# Nanobody mutations against an L,D-transpeptidase family protein

Target, an L,D-transpeptidase family protein: SVKKAPPKLSSKMMAQMSVKSMRPESPVLVRIFKQESELEVWKIDKTGNYALLKTYPMCRWSGKLGPKMKTGDRQAPEGFYHVSAGMLNPNSQYYVSFNLGYPNRLESALGYTGEALMVHGACSSSGCYAMTDAQVGEIYAIVARALQGGQDRFQVQAYPFRMTARNMVAHRNDPNMPFWKTLKEGYDYFEVTR

Starting nanobody (both chains numbered sequentially): DVQLVESGGGSVQAGGSLRLSCAASGKTSRIFVMGWFRQAPGKEREGVAAGRRYTGTTYYADSVKGRFTVSLDNAENTVYLQMNSLKPEDTALYYCAAELLPFSPEPNYEDEYYWGQGTQVTVSS

The two are predicted to dock like this:
Amino acid sequence: SVKKAPPKLSSKMMAQMSVKSMRPESPVLVRIFKQESELEVWKIDKTGNYALLKTYPMCRWSGKLGPKMKTGDRQAPEGFYHVSAGMLNPNSQYYVSFNLGYPNRLESALGYTGEALMVHGACSSSGCYAMTDAQVGEIYAIVARALQGGQDRFQVQAYPFRMTARNMVAHRNDPNMPFWKTLKEGYDYFEVTR
Amino acid sequence: DVQLVESGGGSVQAGGSLRLSCAASGKTSRIFVMGWFRQAPGKEREGVAAGRRYTGTTYYADSVKGRFTVSLDNAENTVYLQMNSLKPEDTALYYCAAELLPFSPEPNYEDEYYWGQGTQVTVSS
Repeated sequence: SVKKAPPKLSSKMMAQMSVKSMRPESPVLVRIFKQESELEVWKIDKTGNYALLKTYPMCRWSGKLGPKMKTGDRQAPEGFYHVSAGMLNPNSQYYVSFNLGYPNRLESALGYTGEALMVHGACSSSGCYAMTDAQVGEIYAIVARALQGGQDRFQVQAYPFRMTARNMVAHRNDPNMPFWKTLKEGYDYFEVTR
Repeated sequence: DVQLVESGGGSVQAGGSLRLSCAASGKTSRIFVMGWFRQAPGKEREGVAAGRRYTGTTYYADSVKGRFTVSLDNAENTVYLQMNSLKPEDTALYYCAAELLPFSPEPNYEDEYYWGQGTQVTVSS
């Protein structure tokens, strides 16, 4: 098949960045919330802090609330991930994608390559976090520009839900709460320090 | 900060068994992987085994598969390495390592990991 050109930032998105005092090359951070089916893109603005650029609805995500437990379990992961330029794929079967970065540093030192844990297009049930082609193309262009601008890796924070006090209470009896309390420490850190 | 203290090393004849322990203290709630590395005299440090804290997923170097078992006790913040069918080539200084969930949103944040001081394992023929 014909090789596609990578998505580029639209003039509309560049205008949105300009209104928020965000350079196209400024660092990005992505948050994903399973229960709400939302993906957030944050960028550093002229104040040096992260501000929300855009929130996207997700089409689908695989599995249920809770962390991925095993290779091949088709469970959308929860955790904190770093994505580098080599983990972006502009020619995915699902339009474009980027890998969420599994395995970690210690696992990599043991020679593990893991499995691809992706954000991708096509709104298909076969991916971990699925978006429309228009959405993921825009997200891809945003993160690619930040990486080109000197950010070595961007962080993806994947949560079971927005980690509000209300949601923590609503899920208090879930067997995943020990893990979720650990994720909430990271959530709260970002909420305070951004 | 996290502190890691290994124990359980010693001398054993080939074919024998040893069990190493590594207890973590400090900000242990952030630990998501614990594992073992080793370094024999005159050789590069190599990975031996590791486990993910919340999922139970484990990883092994090919040279130890079937002989060594890594396990984690989350309540005690302790990782174990059960070493069976030991061979003279398993002789090394064994180090515990832990990796923390990378909470910082700082651009280009470096991964945070910690090492123990090591415990000697010696296997005689």

All structures and effects on binding were computed rather than measured.

Candidate 1. In the Y54->R, T58->S variant, predicted recognition of the target was poorer. In the binder's CDR2, Y54 had rested against target F179 and hydrogen-bonded to target T182, while T58 had no consistent partner. The candidate could not be placed reliably on the target. Loss of the aromatic contact was a plausible cause, though the two mutations were not separated.

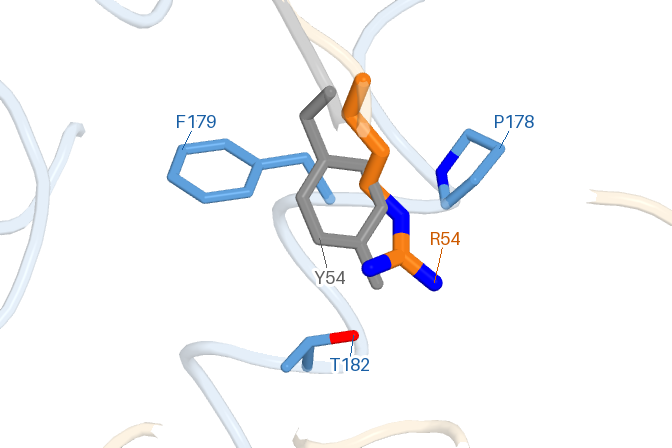
Y54->R, overlaid on the earlier design's pose near target P178, F179 and T182, with the old side chain gray, the new one orange and target residues blue. Each close-up shows one of several predicted models, with close polar atoms joined by dashes; a bond that most other predictions lack is treated as absent in the text.

Candidate 2. For the N108->D variant, binding was expected to be far weaker than the baseline's. N108 in CDR3 had lain against target Q151 and D152 and hydrogen-bonded to the D152 backbone. No dependable pose emerged with aspartate. It is nearly the same size, so the likely problems were the missing amide donor and a negative charge beside the target's own aspartate.

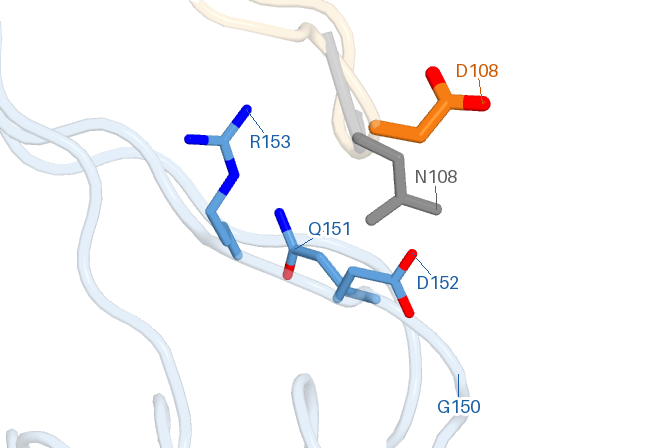
N108->D beside target G150, Q151, D152 and R153.

Candidate 3. With R52->W and N108->I, the predicted binding outlook was strongly negative. R52 in CDR2 had contacted target Y102 and formed a salt bridge with target E107. Tryptophan cannot supply that charge, nor can isoleucine make binder N108's side-chain hydrogen bond. The new pose was uncertain, and either loss could have mattered.

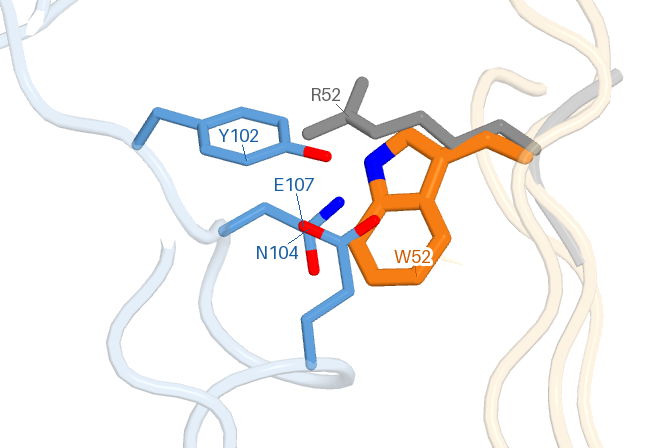
R52->W, overlaid on the earlier design's pose, with target Y102, N104 and E107.

Candidate 4. Following P102->T and E106->R, both in CDR3, the nanobody was predicted to bind more weakly. Threonine kept the backbone hydrogen bond to target Q155 but gave up proline's packing against target F80 and H82. Arginine, replacing a glutamate with no regular partner, hydrogen-bonded to target N49 and the backbones of target G48 and R194. Elsewhere, binder E99, P107 and N108 each lost a packing contact, suggesting that the new bonds did not make up for a poorer fit along the loop.

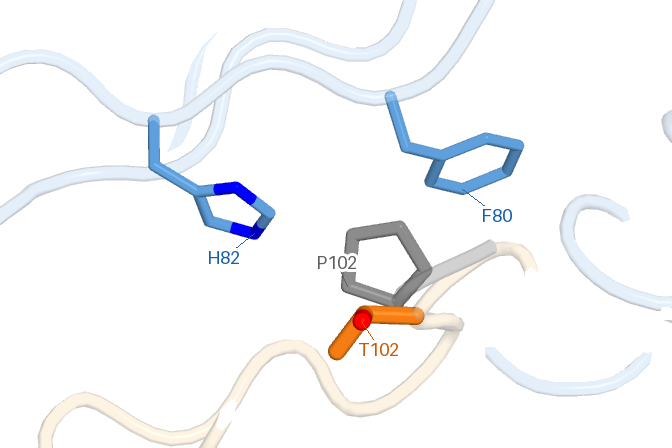
P102->T beside target F80 and H82.

Candidate 5. The modelled effect of V33->F with E110->D was to weaken binding. V33 in CDR1 had sat against target L106, whereas E110 in CDR3 only grazed target R153. Phenylalanine may have been too bulky for valine's place, but without a trustworthy pose this remained a guess. The starting design was still the baseline.

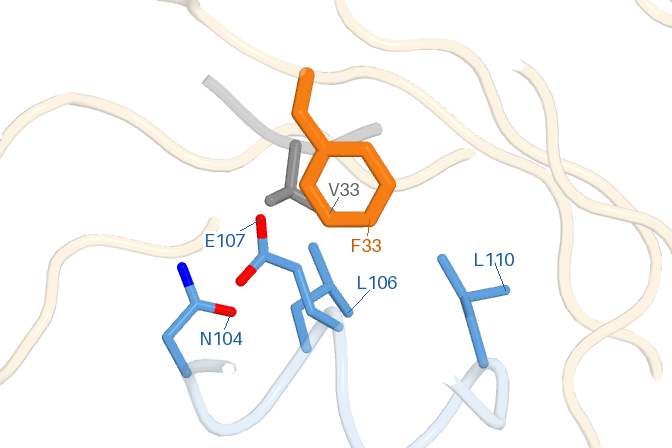
V33->F with target N104, L106, E107 and L110.

Candidate 6. In the G56->S, T57->I variant, predicted recognition was better. In CDR2, G56 had made no lasting contact, and T57 had hydrogen-bonded to the backbone of target M69. Now both positions formed backbone-to-backbone hydrogen bonds with M69, and isoleucine lay along target K68, M69 and K70, whose long side chains offer nonpolar surface. Together these gains apparently outweighed the hydrogen bonds lost from binder Y54 to target T182 and from binder Y113 to target R105. Both mutations entered the baseline.

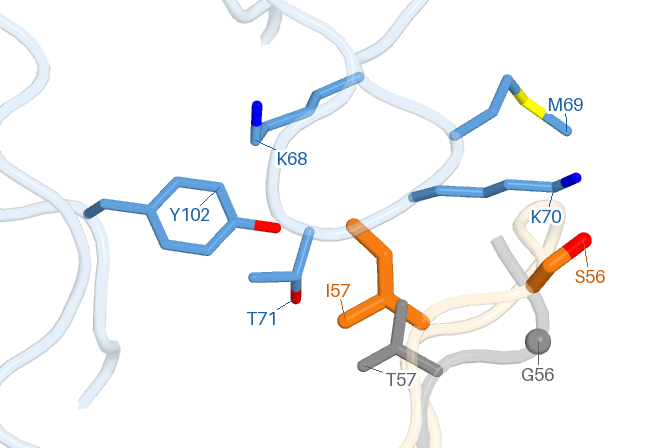
T57->I and G56->S with target K68, M69, K70, T71 and Y102.

Candidate 7. For the R30->D, S104->A variant, expected binding was much weaker than the baseline's. R30 in CDR1 had brushed target T182 and E185, and S104 in CDR3 had hydrogen-bonded to target Q155 through its backbone, which alanine could in principle also do. Repulsion between the new aspartate and target E185 was one possible explanation, but the pose was unresolved and neither mutation was tried alone.

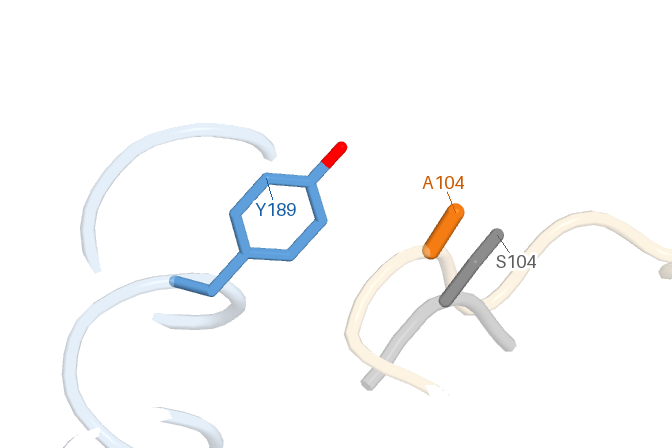
S104->A beside target Y189.

Candidate 8. With S29->I and F103->L, the computed binding outlook was positive, and the pair was carried forward. In CDR1, isoleucine exchanged serine's hydrogen bond to target E185 for packing against target K181 and E185, keeping the backbone bond to target T182. In CDR3, leucine retained phenylalanine's contacts with target E185 and Y189, though not G186. Binder R30 gained packing and Y109 and Y113 gained hydrogen bonds, while binder P102 and S104 lost their bonds to target Q155, and P102 left target H82. Aliphatic side chains seemed to suit this target helix, although so many shifts obscured the cause.

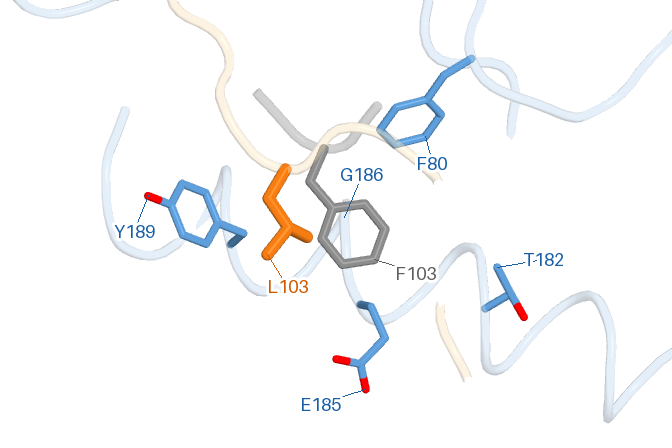
F103->L with target F80, T182, E185, G186 and Y189.

Candidate 9. Following I57->L, the nanobody was predicted to bind about as strongly as before. Leucine covered the same stretch of target, K68 to K70, adding contact with target Y102 and a backbone hydrogen bond with target M69. Either branched hydrophobic residue appeared adequate at this CDR2 position, and the baseline kept I57.

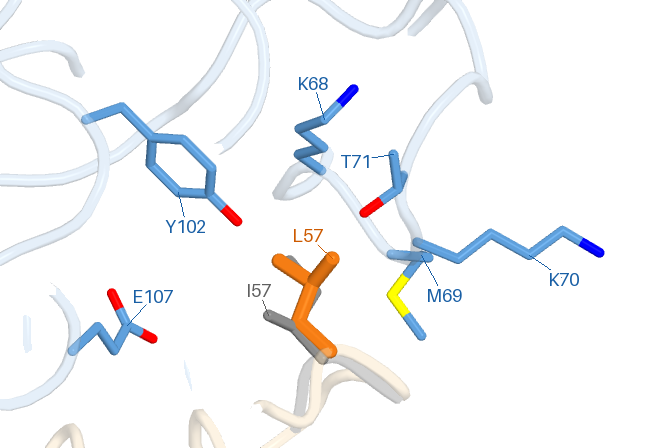
I57->L with target K68, M69, K70, T71, Y102 and E107.

Candidate 10. What S56->G and I57->R did to predicted binding was weaken it sharply. Glycine lost serine's backbone pairing with target M69. Arginine abandoned isoleucine's contacts with target K68 to K70, instead engaging target Y112 and forming a salt bridge with target E115. Contacts also shifted in CDR1 and CDR3. The salt bridge seemed a poor exchange for CDR2's hold on the target loop, and the baseline was unchanged.

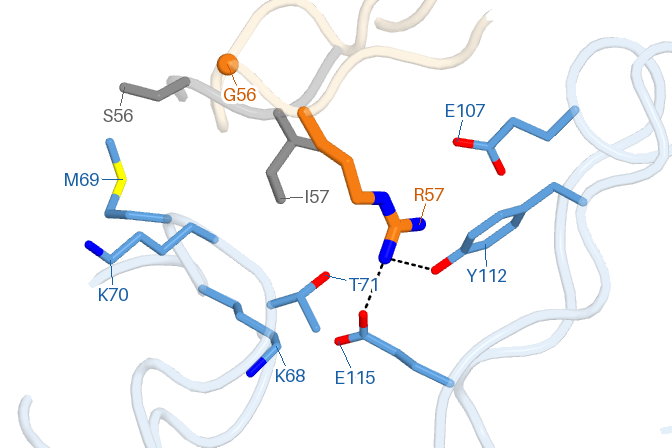
I57->R and S56->G with target K68, M69, K70, T71, E107, Y112 and E115.

Candidate 11. In the S56->T variant, modelled recognition was essentially unchanged. Threonine preserved serine's backbone pairing with target M69 and added another hydrogen bond to that backbone. The main chain probably mattered more here than the choice between two small hydroxyl side chains. S56 stayed in the baseline.

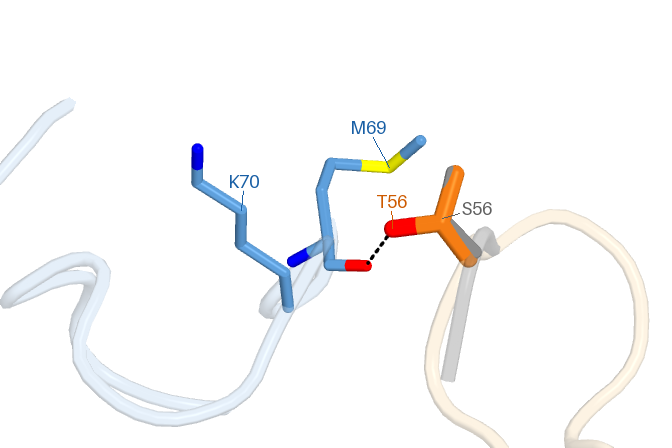
S56->T beside target M69 and K70.

Candidate 12. For the I29->S, I57->R variant, binding was expected to fall far below the baseline's. Serine recovered its hydrogen bond to target E185 but lost isoleucine's packing, and binder R30 no longer lay against E185. Arginine again paired with target E115, this time touching target M69 and K70, though not K68. Its presence in a second poor candidate suggested that it was ill suited to this lysine-bearing loop, although each time it came with a reversion.

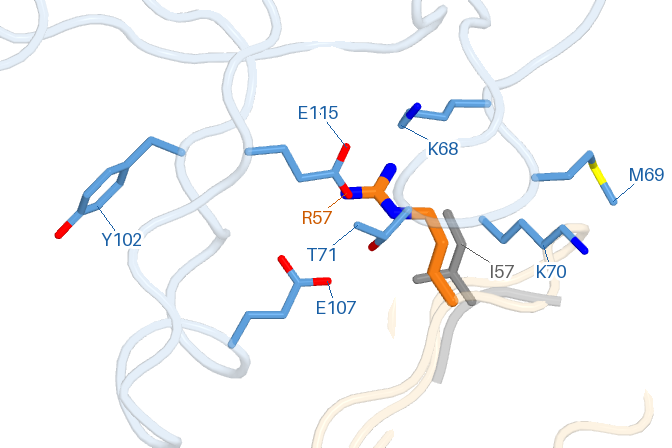
I57->R with target K68, M69, K70, T71, Y102, E107 and E115.

Candidate 13. With I57->G and L101->F, the predicted binding outlook was strongly negative, and neither was kept. Glycine made a backbone hydrogen bond with target M69 but had no side chain to cover target K68 to K70. In CDR3, phenylalanine retained leucine's contacts with target F80, T182 and L183 and also reached target G79 and F179. Binder I29 lost contact with target K181. The stripped CDR2 packing was the likelier cause and may have masked phenylalanine's own effect.

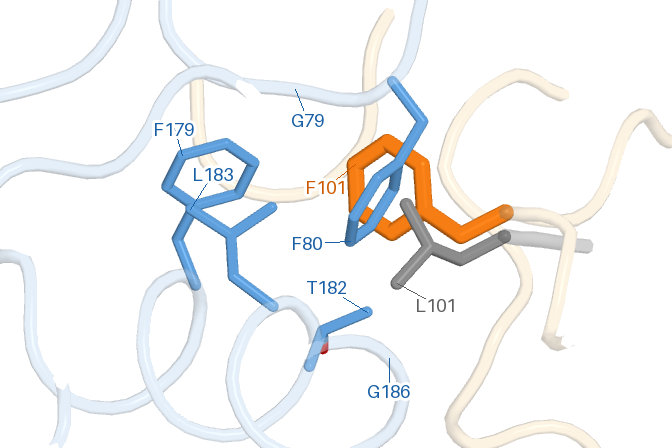
L101->F with target G79, F80, F179, T182, L183 and G186.

Candidate 14. Following L101->W, the nanobody was predicted to bind more strongly, and this became the baseline. Tryptophan kept leucine's three partners, extended to target G79 and F179, and hydrogen-bonded to target T182. The large indole presumably filled this mostly nonpolar site better while offering a polar NH. Binder R30 gained a salt bridge with target E185, V33 a contact with target E107, and R52 a hydrogen bond to target N104. The improvement came despite binder I29 and P105 each losing a backbone hydrogen bond, and P105 its contact with target Y189.

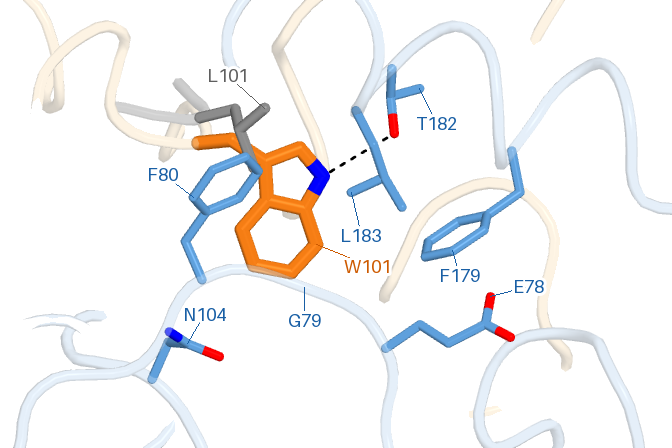
L101->W with target E78, G79, F80, N104, F179, T182 and L183.

Candidate 15. The computed effect of R52->S with Y59->L was to weaken binding greatly, so the baseline stood. Both CDR2 residues had held target E107, R52 by a salt bridge and Y59 by a hydrogen bond. R52 had also engaged target Y102 and N104, and Y59 target Y112. No reliable pose was found, but the shorter replacements probably could not sustain this network.

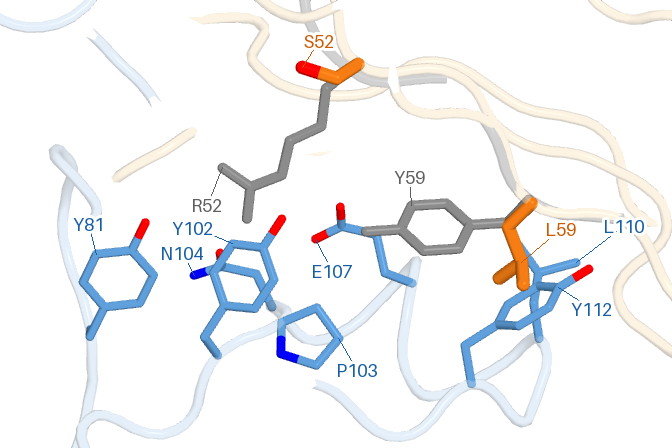
Y59->L and R52->S, overlaid on the earlier design's pose, with target Y81, Y102, P103, N104, E107, L110 and Y112.

Candidate 14 was the best overall. It carried S29->I, G56->S, T57->I, L101->W and F103->L, and its predicted binding was far better than the starting design's, with a confidently modelled interface.

Final nanobody: DVQLVESGGGSVQAGGSLRLSCAASGKTIRIFVMGWFRQAPGKEREGVAAGRRYTSITYYADSVKGRFTVSLDNAENTVYLQMNSLKPEDTALYYCAAELWPLSPEPNYEDEYYWGQGTQVTVSS

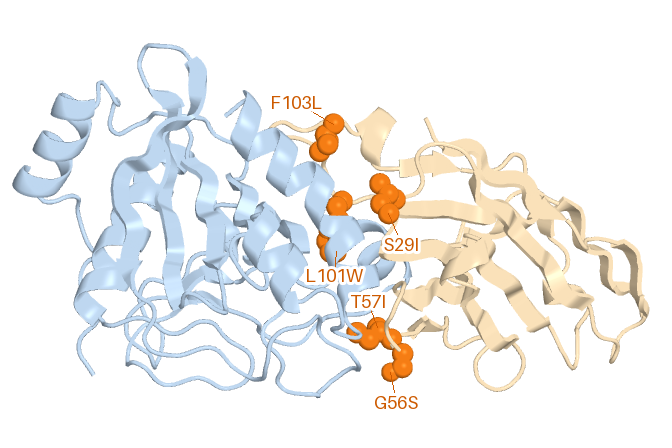
The final complex, with the target pale blue, the binder pale orange and side chains that differ from the start as orange spheres.

The predictions favored a large aromatic at binder position 101, where tryptophan met target F80, F179, T182 and L183 and gave the only gain traced to a single mutation. Against the target's K68 to K70 loop, they favored serine or threonine at binder 56 and isoleucine or leucine at 57. Binder I29 and L103 were favored as a pair along the target helix around E185. The best design also retained binder R52 and Y59 around target E107, and binder V33, F37 and E99 around target L106.

The clearest change to avoid was aspartate at binder 108. On the less certain evidence of paired mutations, the predictions also disfavored arginine or glycine at binder 57, an acid at 30, a bulky ring at 33, and the tested replacements of binder R52, Y54, Y59 and P102.